# Reading an antibody interface with ATL54

The target is the RING-H2 finger protein ATL54 of cork oak (Quercus suber), possibly just one domain of it: MKNQPELEEHNAELPHNHDHQPHAPMPELPQREFHAGEATTDCPVCLEELVEGESLVELPTCLHAFHPACIETWLTRNHASCPVCRLHIELQVDNVV

The starting binder is an antibody Fv with a heavy chain (HC) and a light chain (LC): VH: EVQLVQSGAEVKKPGASVKVSCKASGYTFTEYIMYWVRQAPGQGLEWIGEIAPKEGYRNFNEKFKSRATLTVDTSTSTAYLELSSLRSEDTAVYYCARDSLEKYWGQGTLVTVSS VL: DIQMTQSPSSLSASVGDRVTITCKASQNVITFLAWFQQKPGKAPKGLIYSGTSLQSGVPSRFSGSGSGTDFTLTISSLQPEDFATYYCQQTFSTPWTFGQGTKVEIK

Co-folded model of the target and the binder:
């Protein structure tokens, strides 16, 4: 991924594999609420404590959970992989968003 | 056992291209991003870029973006780096590595660019 | 780009010594840092991932600590086979960047 807000996305494309490079901005991922008693107590990206009732994003394959803003920032910086386990994430997003 | 086995050494002239292969075994090839790193003689390590084998997502170090091509063949679990418009400063050992918690590296491919 | 600075650039130590190598990131990388060992003519070999986790098959004399911007690799009792160059790498933001390396020489 990474696309590439702006920048870099869709610049003067060169003859190969750069043509698609920044993917479109990530769409909103599925969210759920955090409830006290869950095994995970901190967001793995920011290391801040999770608070009862706040929204979390679970990644579709590994089910690791994060604050929405944290995982969105992570994915837009460069990665299609889970910050916790590095499993590749094929997002449902397409470039129509 | 995870293994990444790379193609053999290459000698090229300036202006040519080189294509290095990296065959993966011991894991599901499409589950992890593959990245490429090079090391010039006596120097440190430099990340070139990465590719997700499942859908072809790619991301590059801007330094290489205009000359580097990353591809995969999922039927043979093989990743490829092609670097074009070679210069003498591209002389280096090129490594593939799996983007995973535990890091696994190929054995390296020496590419020598000389007149 | 996040710059990684290792200290020292080289050191000499005796078998049995405790060796520490530090790595400083120019930005907060949280725990997204790995350590590698590279012997002459060989590919890098993973030692530590996620700042502190020992990779399978790596001797327990190796350990990692730290988070944020300051990380340390420790070899608790240096062995003859540990002479090598050690690199840190951040995996928080592309381009992935490496420290310049620390060469450990055995006296």
């Amino acid at each position: 991924m990474k696309n590439q807000p702006e920048l870099e996305e869709h610049n003067a494309e060169l003859p190969h594999n750069h043509d698609h490079q920044p993917h479109a901005p990530m769409p909103e991922l599925p969210q759920r609420e955090f409830h006290a008693g869950e095994a995970t107590t901190d967001c793995p990206v920011c290391l801040e404590e999770l608070v009862e009732g706040e929204s979390l994003v679970e990644l579709p394959t590994c089910l690791h959970a994060f604050h929405p803003a944290c995982i969105e920032t992570w994915l837009t910086r460069n990665h299609a992989s889970c910050p916790v386990c590095r499993l590749h994430i094929e997002l449902q997003v397409d470039n129509v968003v | 056992e995870v293994q990444l086995v790379q193609s053999g050494a290459e000698v090229k002239k300036p202006g040519a291209s080189v294509k290095v292969s990296c065959k993966a075994s011991g894991y599901t090839f499409t589950e992890y991003i593959m990245y490429w790193v090079r090391q010039a003689p006596g120097q440190g390590l430099e990340w070139i870029g990465e590719i997700a084998p499942k859908e072809g997502y790619r991301n590059f170090n801007e330094k290489f973006k205009s000359r580097a091509t990353l591809t995969v063949d999922t039927s043979t679990s093989t990743a490829y780096l092609e670097l074009s418009s070679l210069r003498s400063e591209d002389t280096a050992v090129y490594y593939c590595a799996r983007d995973s918690l535990e890091k696994y590296w190929g054995q390296g491919t020496l590419v020598t660019v000389s007149s | 780009d996040i710059q990684m600075t290792q200290s020292p650039s080289s050191l000499s130590a005796s078998v049995g010594d405790r060796v520490t190598i530090t790595c400083k990131a120019s930005q907060n990388v949280i725990t997204f840092l790995a350590w590698f060992q590279q012997k002459p003519g060989k590919a890098p070999k993973g030692l530590i991932y996620s700042g502190t986790s020992l990779q399978s098959g790596v001797p327990s004399r190796f350990s990692g600590s730290g988070s944020g911007t300051d990380f340390t690799l420790t070899i608790s009792s240096l062995q003859p086979e540990d002479f090598a160059t050690y690199y840190c790498q951040q995996t928080f933001s592309t381009p992935w960047t490496f420290g310049q390396g620390t060469k450990v020489e055995i006296k």

The site comprises a helix bearing Trp74 and Arg77, the following loop from Asn78 to Val93, and loops around Pro15, His23 and Val45. Numbering is sequential along each chain. Binder residues are marked HC or LC, and unmarked residues belong to the target. All structures, and all verdicts on whether binding rises, falls or holds, come from computation rather than measurement.

## The light-chain loops and the Asn78–His79 segment

Problem: What follows from changing LC isoleucine 30 to methionine, LC phenylalanine 32 to tryptophan and LC threonine 94 to proline?

Solution: The mutant is predicted to bind much worse than the starting design. Originally, LC Ile30 rests on Val45 and Leu47, LC Phe32 lies against Trp74 and Pro83, and LC Thr94 grazes Arg77 and Asn78. The mutant cannot be placed reliably, so its contacts offer no explanation.

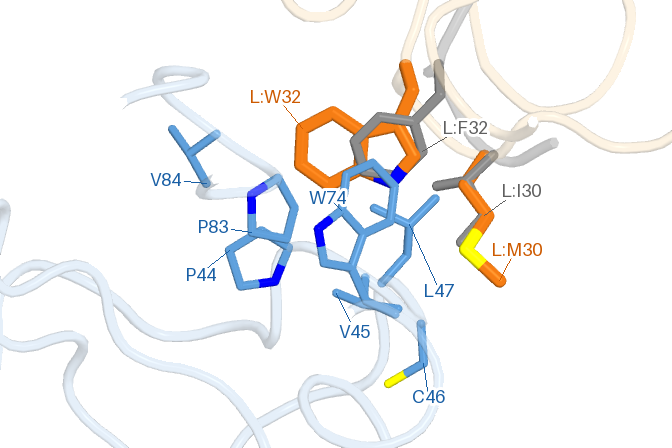
LC Phe32 to Trp and LC Ile30 to Met near Val45, Leu47, Trp74 and Pro83, with old side chains gray, new ones orange and the target blue. Each close-up shows one of several predicted models, with close polar atoms joined by dashes; some don't hold up in repeat predictions, and the text doesn't count them.

Problem: How does the starting design respond to HC tyrosine 57 to glutamate, HC arginine 58 to valine and HC asparagine 59 to leucine?

Solution: The set is predicted to be neutral and is not kept. The binder shifts, and HC Tyr57's hydrogen bond to the Asn78 backbone gives way to one between the HC Glu57 backbone and His79. HC Leu59 meets Asn78 and His79, while HC position 58 stays marginal. Lost packing on His88 and Trp74 may offset the gains.

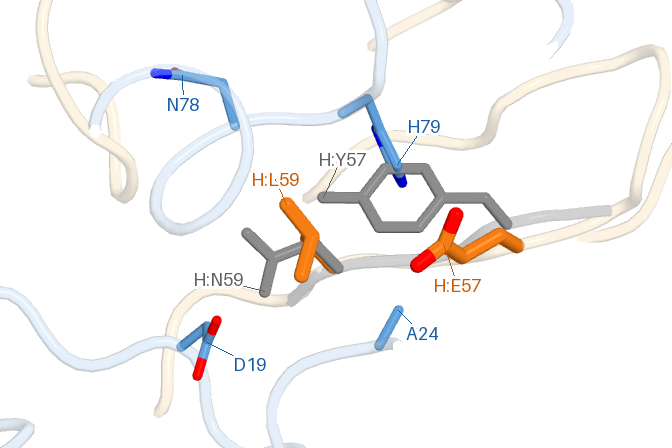
HC Tyr57 to Glu and HC Asn59 to Leu near Asn78 and His79, with the old binder overlaid on the new pose.

Problem: What is the effect of HC isoleucine 33 to tyrosine, LC threonine 31 to histidine and LC threonine 91 to aspartate?

Solution: This mutant is predicted to bind much better and becomes the best design so far. HC Ile33 reached only His88; in a shifted pose, the tyrosine also covers His79 and Ala80 and hydrogen-bonds to the Ala80 backbone. LC position 31, previously unengaged, bonds to the Pro44 backbone and touches Leu47. LC Asp91 turns glancing contacts into a salt bridge with Arg86 and a backbone hydrogen bond to Asn78. All three may contribute.

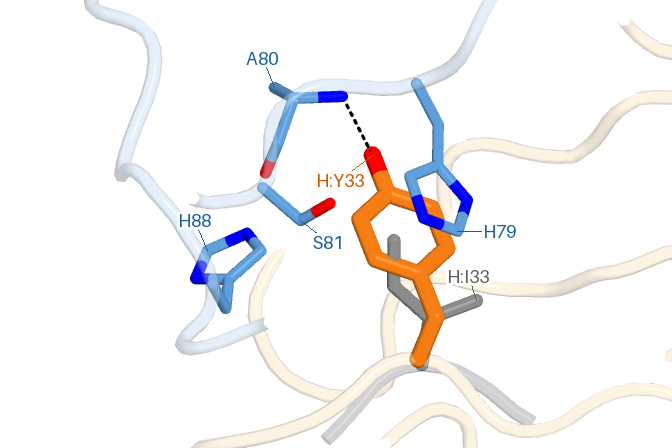
HC Ile33 to Tyr beside His79, Ala80 and His88.

## The heavy-chain loops and the His88 side

Problem: What happens with HC lysine 54 to tyrosine, HC arginine 58 to leucine and LC isoleucine 30 to tyrosine?

Solution: Predicted binding is about level with the best design so far, which stays in place. HC Tyr54 replaces a salt bridge to Glu90 with a hydrogen bond, suggesting that this charge pair is dispensable. LC Tyr30 keeps Val45 and adds Cys46, and HC position 58 still makes only a fleeting contact.

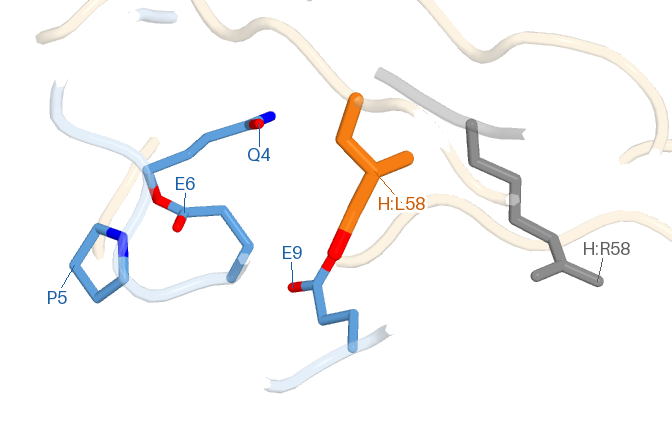
HC Arg58 to Leu, shown with Gln4, Pro5, Glu6 and Glu9.

Problem: How does a mutant fare with HC tyrosine 33 to leucine, HC glutamate 55 to aspartate and LC serine 93 to aspartate?

Solution: The combination is predicted to be strongly deleterious and is dropped. HC Leu33 loses His79 and the hydrogen bond to Ala80, and as the binder moves, HC Glu50 and HC Asp99 lose their bonds to His79. HC Asp55 still bonds to His88 and sits near the like-charged Glu90. LC Asp93 swaps a hydrogen bond with Arg77 for a salt bridge, apparently too little compensation.

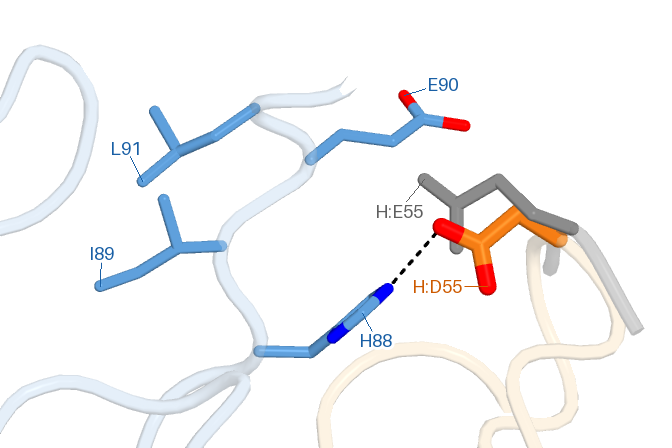
HC Glu55 to Asp near His88, Glu90 and Leu91.

Problem: What comes of HC glutamate 31 to glycine, HC arginine 58 to threonine and LC threonine 94 to leucine?

Solution: These substitutions are predicted to be beneficial, and all are carried forward. LC Leu94 retains the backbone hydrogen bond with Arg77 and extends its packing from Asn78 to His23 and His79, a plausible source of the gain. HC Gly31 gives up Leu87 but keeps its bond to the His88 backbone, which needs no side chain. HC Thr58 has no lasting contact. Elsewhere, HC Glu55 no longer crowds Glu90.

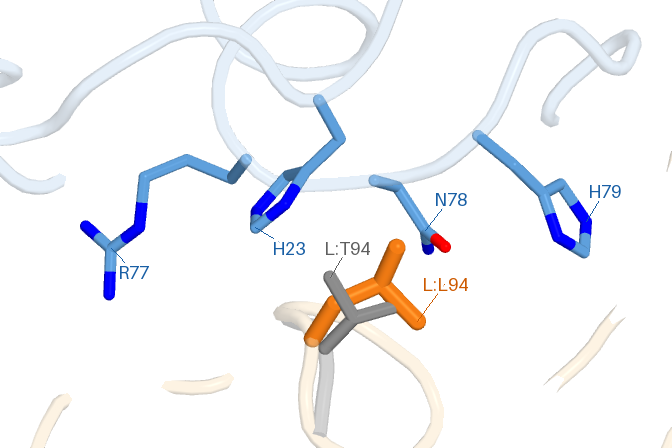
LC Thr94 to Leu near His23, Arg77, Asn78 and His79, with the old binder overlaid on the new pose.

## Around His79 and Arg86

Problem: What results from HC tyrosine 32 to leucine, HC tyrosine 33 to tryptophan and LC tryptophan 96 to aspartate?

Solution: The mutant is predicted to bind worse and is set aside. HC Leu32 keeps Arg86 but loses Leu87. HC Trp33 still lies against His79 and His88 and adds hydrogen bonds to the Ala80 backbone and His88. The small LC Asp96 abandons the tryptophan's contacts with Asn78 and His79, which may outweigh those additions.

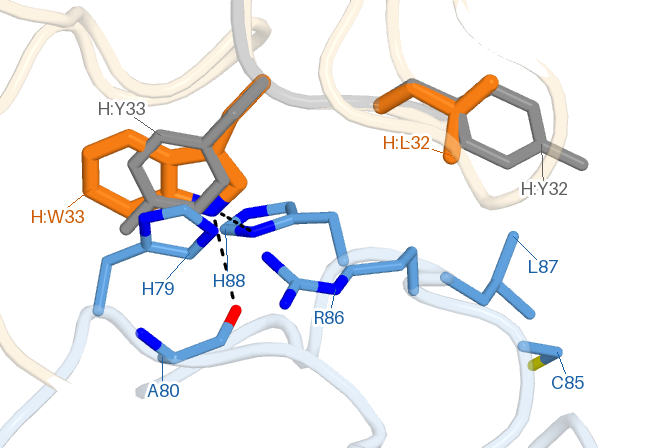
HC Tyr33 to Trp and HC Tyr32 to Leu near His79, Ala80, Arg86, Leu87 and His88, with the old binder overlaid on the new pose.

Problem: How is binding affected by HC glutamate 50 to aspartate, HC alanine 52 to serine and LC leucine 94 to lysine?

Solution: It is predicted to be much worse, so nothing is retained. HC Asp50, one carbon shorter, loses the glutamate's hydrogen bond to His79. LC Lys94 bonds to the Asn78 backbone but leaves His23, Arg77 and His79. HC Ser52 gains a bond to His88, yet the thinner cover over His79 seems to matter more.

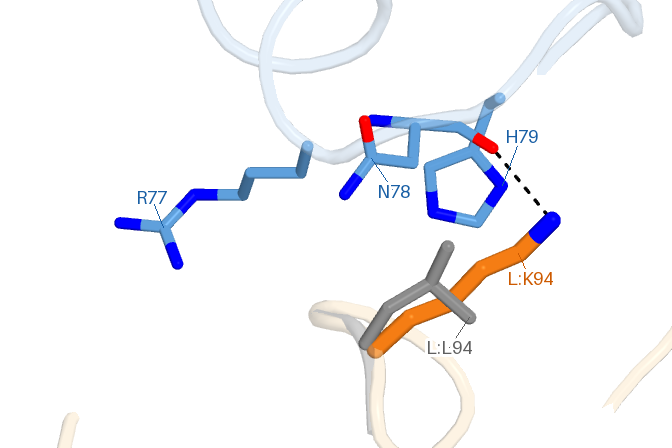
LC Leu94 to Lys near Arg77, Asn78 and His79, with the old binder overlaid on the new pose.

Problem: What do HC aspartate 99 to histidine, LC asparagine 28 to histidine and LC phenylalanine 32 to serine do together?

Solution: They are predicted to be strongly deleterious and are discarded. HC Asp99 links His79 and Arg86 through a hydrogen bond and a salt bridge, whereas the histidine only brushes them. LC His28 loses Pro15. LC Ser32 bonds to Arg86 but has no ring to lay against Trp74 and Pro83. Either the lost charge or the lost packing could be responsible.

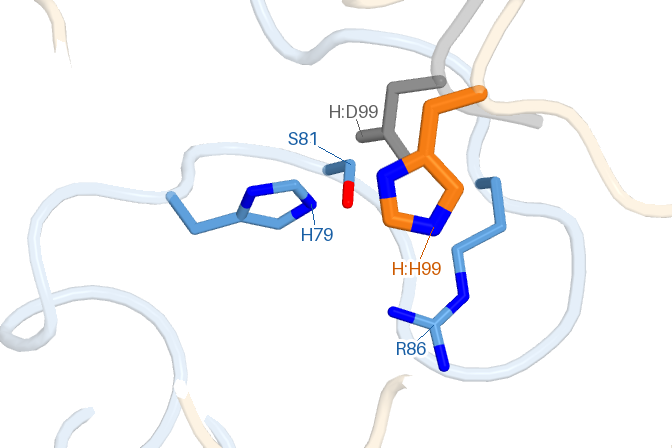
HC Asp99 to His near His79, Ser81 and Arg86.

Problem: Where do HC tyrosine 57 to serine, LC asparagine 28 to glycine and LC phenylalanine 92 to tyrosine lead?

Solution: The mutant is predicted to bind much worse and is not kept. By now HC Tyr57 rests on Ala24, Pro25 and Leu91, and serine reaches none of them. LC Gly28 and LC Tyr92 both lose Pro15, though the tyrosine keeps Trp74 and Arg77. The outer contacts may count collectively, since glutamate at HC position 57 was tolerated before these formed.

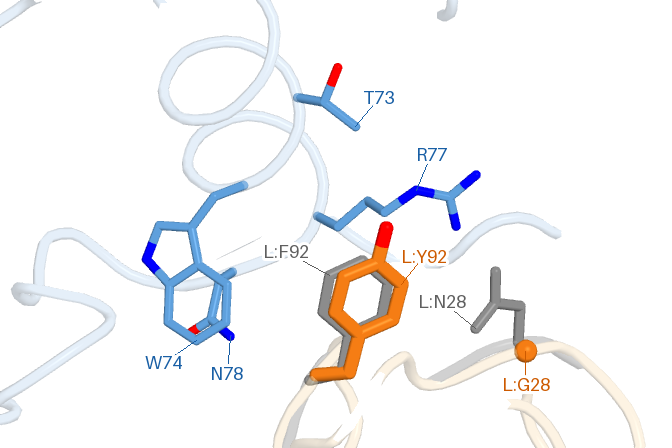
LC Phe92 to Tyr and LC Asn28 to Gly near Thr73, Trp74, Arg77 and Asn78, with the old binder overlaid on the new pose.

Problem: What is expected of HC glutamate 55 to isoleucine, HC serine 100 to arginine and LC aspartate 91 to glutamate?

Solution: A strongly deleterious effect is predicted, and the best design so far stands. No dependable pose emerges, so the cause is uncertain. The substitutions disturb HC Glu55's bonds to His88 and Leu91 and LC Asp91's pairing with Arg86. An arginine in place of HC Ser100, which skims Arg86, might also be repelled.

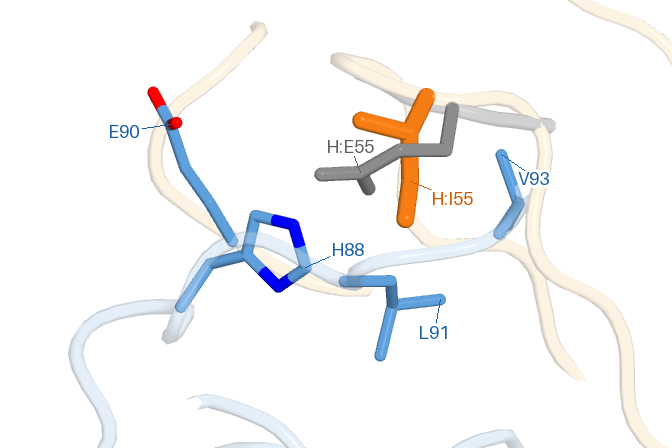
HC Glu55 to Ile near His88, Glu90, Leu91 and Val93, with the mutant overlaid on the earlier pose.

Problem: What is the outcome of HC serine 100 to glycine, HC leucine 101 to proline and LC glutamine 55 to alanine?

Solution: The mutant is predicted to bind better and is the new best design so far. HC Pro101 adds Arg86 to the leucine's contact with Cys85. HC Gly100 touches only lightly, and LC position 55 stays off the target. Glycine and proline may reshape the HC loop to seat the binder more snugly: LC Asp91 gains a backbone bond to Arg86, LC Phe32 reaches Val45, and HC Tyr33 regains its bond to Ala80.

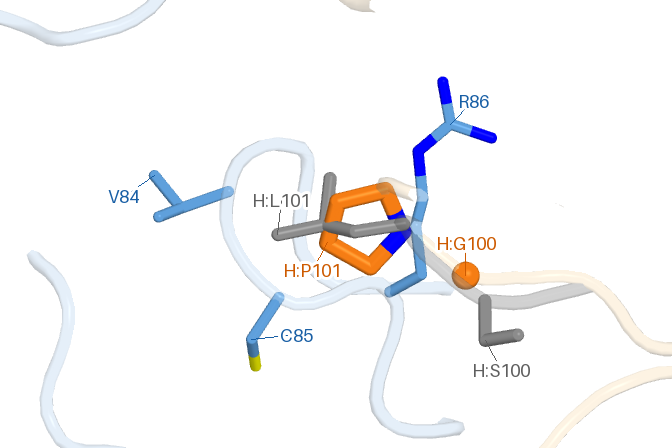
HC Leu101 to Pro and HC Ser100 to Gly beside Val84, Cys85 and Arg86.

## The Trp74 face and its neighbours

Problem: How does the design take LC isoleucine 30 to leucine, LC phenylalanine 32 to leucine and LC leucine 94 to phenylalanine?

Solution: The set is predicted to be strongly deleterious and is dropped. LC Leu30 loses Pro15 and only skims Val45. LC Leu32 keeps Trp74 and Pro83 but loses Val45. LC Phe94 retains His79 alone, giving up His23, Asn78 and the Arg77 backbone bond. All remain hydrophobic, so shape is the likely problem.

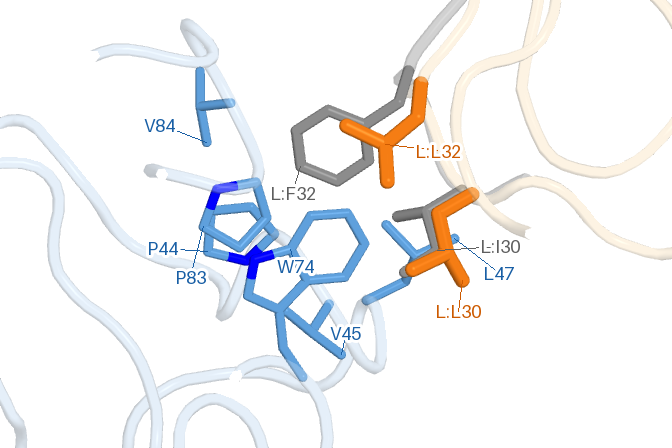
LC Phe32 to Leu and LC Ile30 to Leu near Val45, Leu47, Trp74 and Pro83, with the old binder overlaid on the new pose.

Problem: What follows HC tyrosine 33 to glycine, HC aspartate 99 to tyrosine and LC phenylalanine 92 to isoleucine?

Solution: This mutant is predicted to bind much worse and is left behind. HC Gly33 surrenders His79, Ala80 and His88 for a backbone bond with Cys85 as the binder shifts. HC Tyr99 leans on Arg86 but loses the salt bridge and His79. LC Ile92 keeps Trp74 and Arg77 but misses Pro15 and Thr73. The cost is probably shared.

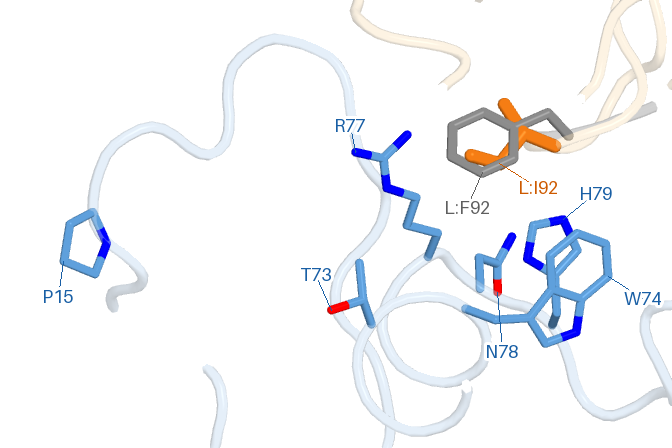
LC Phe92 to Ile near Pro15, Thr73, Trp74 and Arg77.

Problem: What happens with HC glutamate 55 to asparagine, LC isoleucine 30 to leucine and LC phenylalanine 92 to tryptophan?

Solution: The net effect is predicted to be neutral, and the mutant is not adopted. LC Trp92 keeps the helix contacts and trades Pro15 for Val45, which LC Leu30 also holds. HC Asn55 loses the hydrogen bonds to His88 and Leu91, so these are either dispensable or compensated. LC Leu30 is tolerated here, which points toward LC positions 32 and 94 in the previous mutant that carried it.

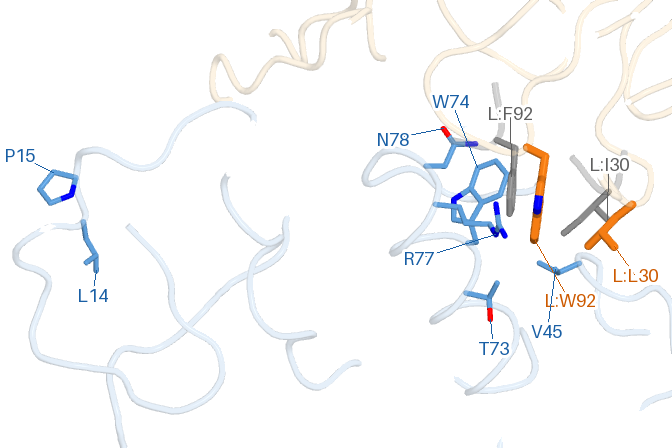
LC Phe92 to Trp and LC Ile30 to Leu near Pro15, Val45, Thr73, Trp74 and Arg77.

Problem: What results from HC glycine 100 to threonine, LC aspartate 91 to valine and LC leucine 94 to tyrosine?

Solution: The mutant is predicted to bind much worse and is discarded. Uncharged LC Val91 loses the Arg86 salt bridge and the backbone bonds to Asn78 and Arg86. LC Tyr94, like phenylalanine before it, loses His23 and Arg77. HC Thr100 touches as lightly as glycine, so the LC changes are the likelier causes.

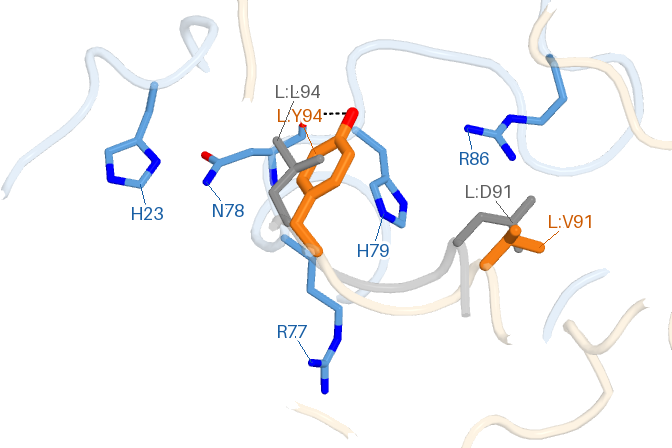
LC Leu94 to Tyr and LC Asp91 to Val near His23, Arg77, Asn78, His79 and Arg86.

Problem: How does a mutant fare with HC glutamate 50 to aspartate, HC glycine 100 to serine and LC phenylalanine 32 to leucine?

Solution: It is predicted to bind much worse and is not kept. HC Asp50 manages the His79 hydrogen bond this time but loses the packing, and LC Leu32 holds Trp74 without Val45 or Pro83. Both shorter side chains probably underfill their sites. HC Ser100, which only grazes Arg86, also restores the loop residue replaced in an earlier gain.

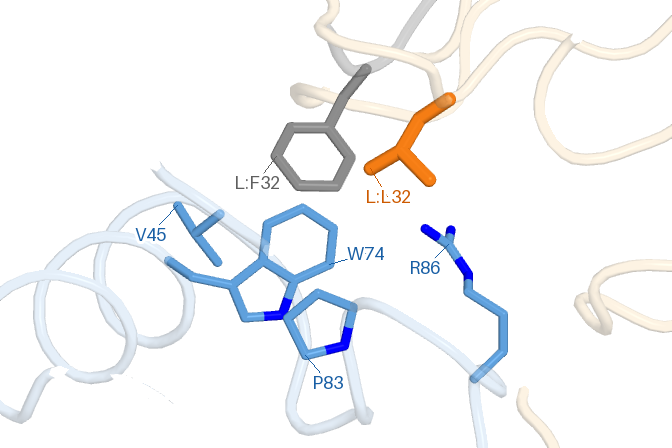
LC Phe32 to Leu near Val45, Trp74, Pro83 and Arg86.

## The whole interface

The best design overall carries HC Gly31, Tyr33, Thr58, Gly100 and Pro101 with LC His31, Ala55, Asp91 and Leu94. Its modelled interface is confident, and it is predicted to bind much better than the starting design: VH: EVQLVQSGAEVKKPGASVKVSCKASGYTFTGYYMYWVRQAPGQGLEWIGEIAPKEGYTNFNEKFKSRATLTVDTSTSTAYLELSSLRSEDTAVYYCARDGPEKYWGQGTLVTVSS VL: DIQMTQSPSSLSASVGDRVTITCKASQNVIHFLAWFQQKPGKAPKGLIYSGTSLASGVPSRFSGSGSGTDFTLTISSLQPEDFATYYCQQDFSLPWTFGQGTKVEIK

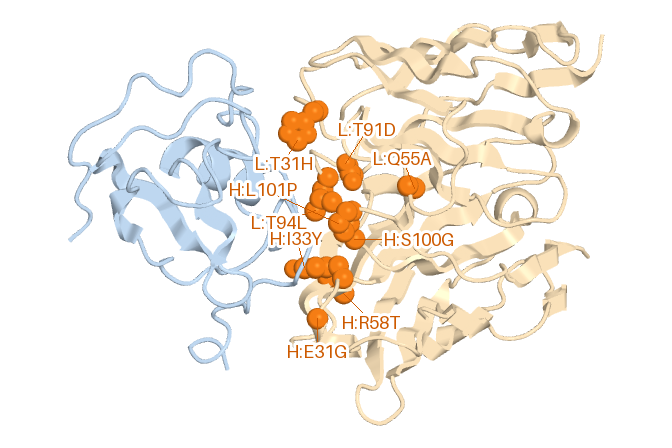
The final complex, with the target pale blue, the binder pale orange and side chains that differ from the start as orange spheres.

Because substitutions always come in groups, single-position preferences are inferences. The predictions favor a close fit around His79 and Arg86. That means short acidic side chains at HC 99 and LC 91 to pair with Arg86, with tyrosine at HC 33, glutamate at HC 50, leucine at LC 94 and tryptophan at LC 96 surrounding His79. Glycine and proline at HC 100 and 101 appear to suit the surface beside Cys85.

Against Trp74, they favor phenylalanine at LC 32 and phenylalanine or tryptophan at LC 92, with histidine at LC 31 bonding to the nearby Pro44–Val45 backbone. HC 54, HC 58 and LC 30 seem more permissive. Changes to avoid are those that remove the acids facing Arg86, uncover His79, replace LC Phe32, put an aromatic ring at LC 94, or strip the outer packing of HC Tyr57 and LC Asn28 together.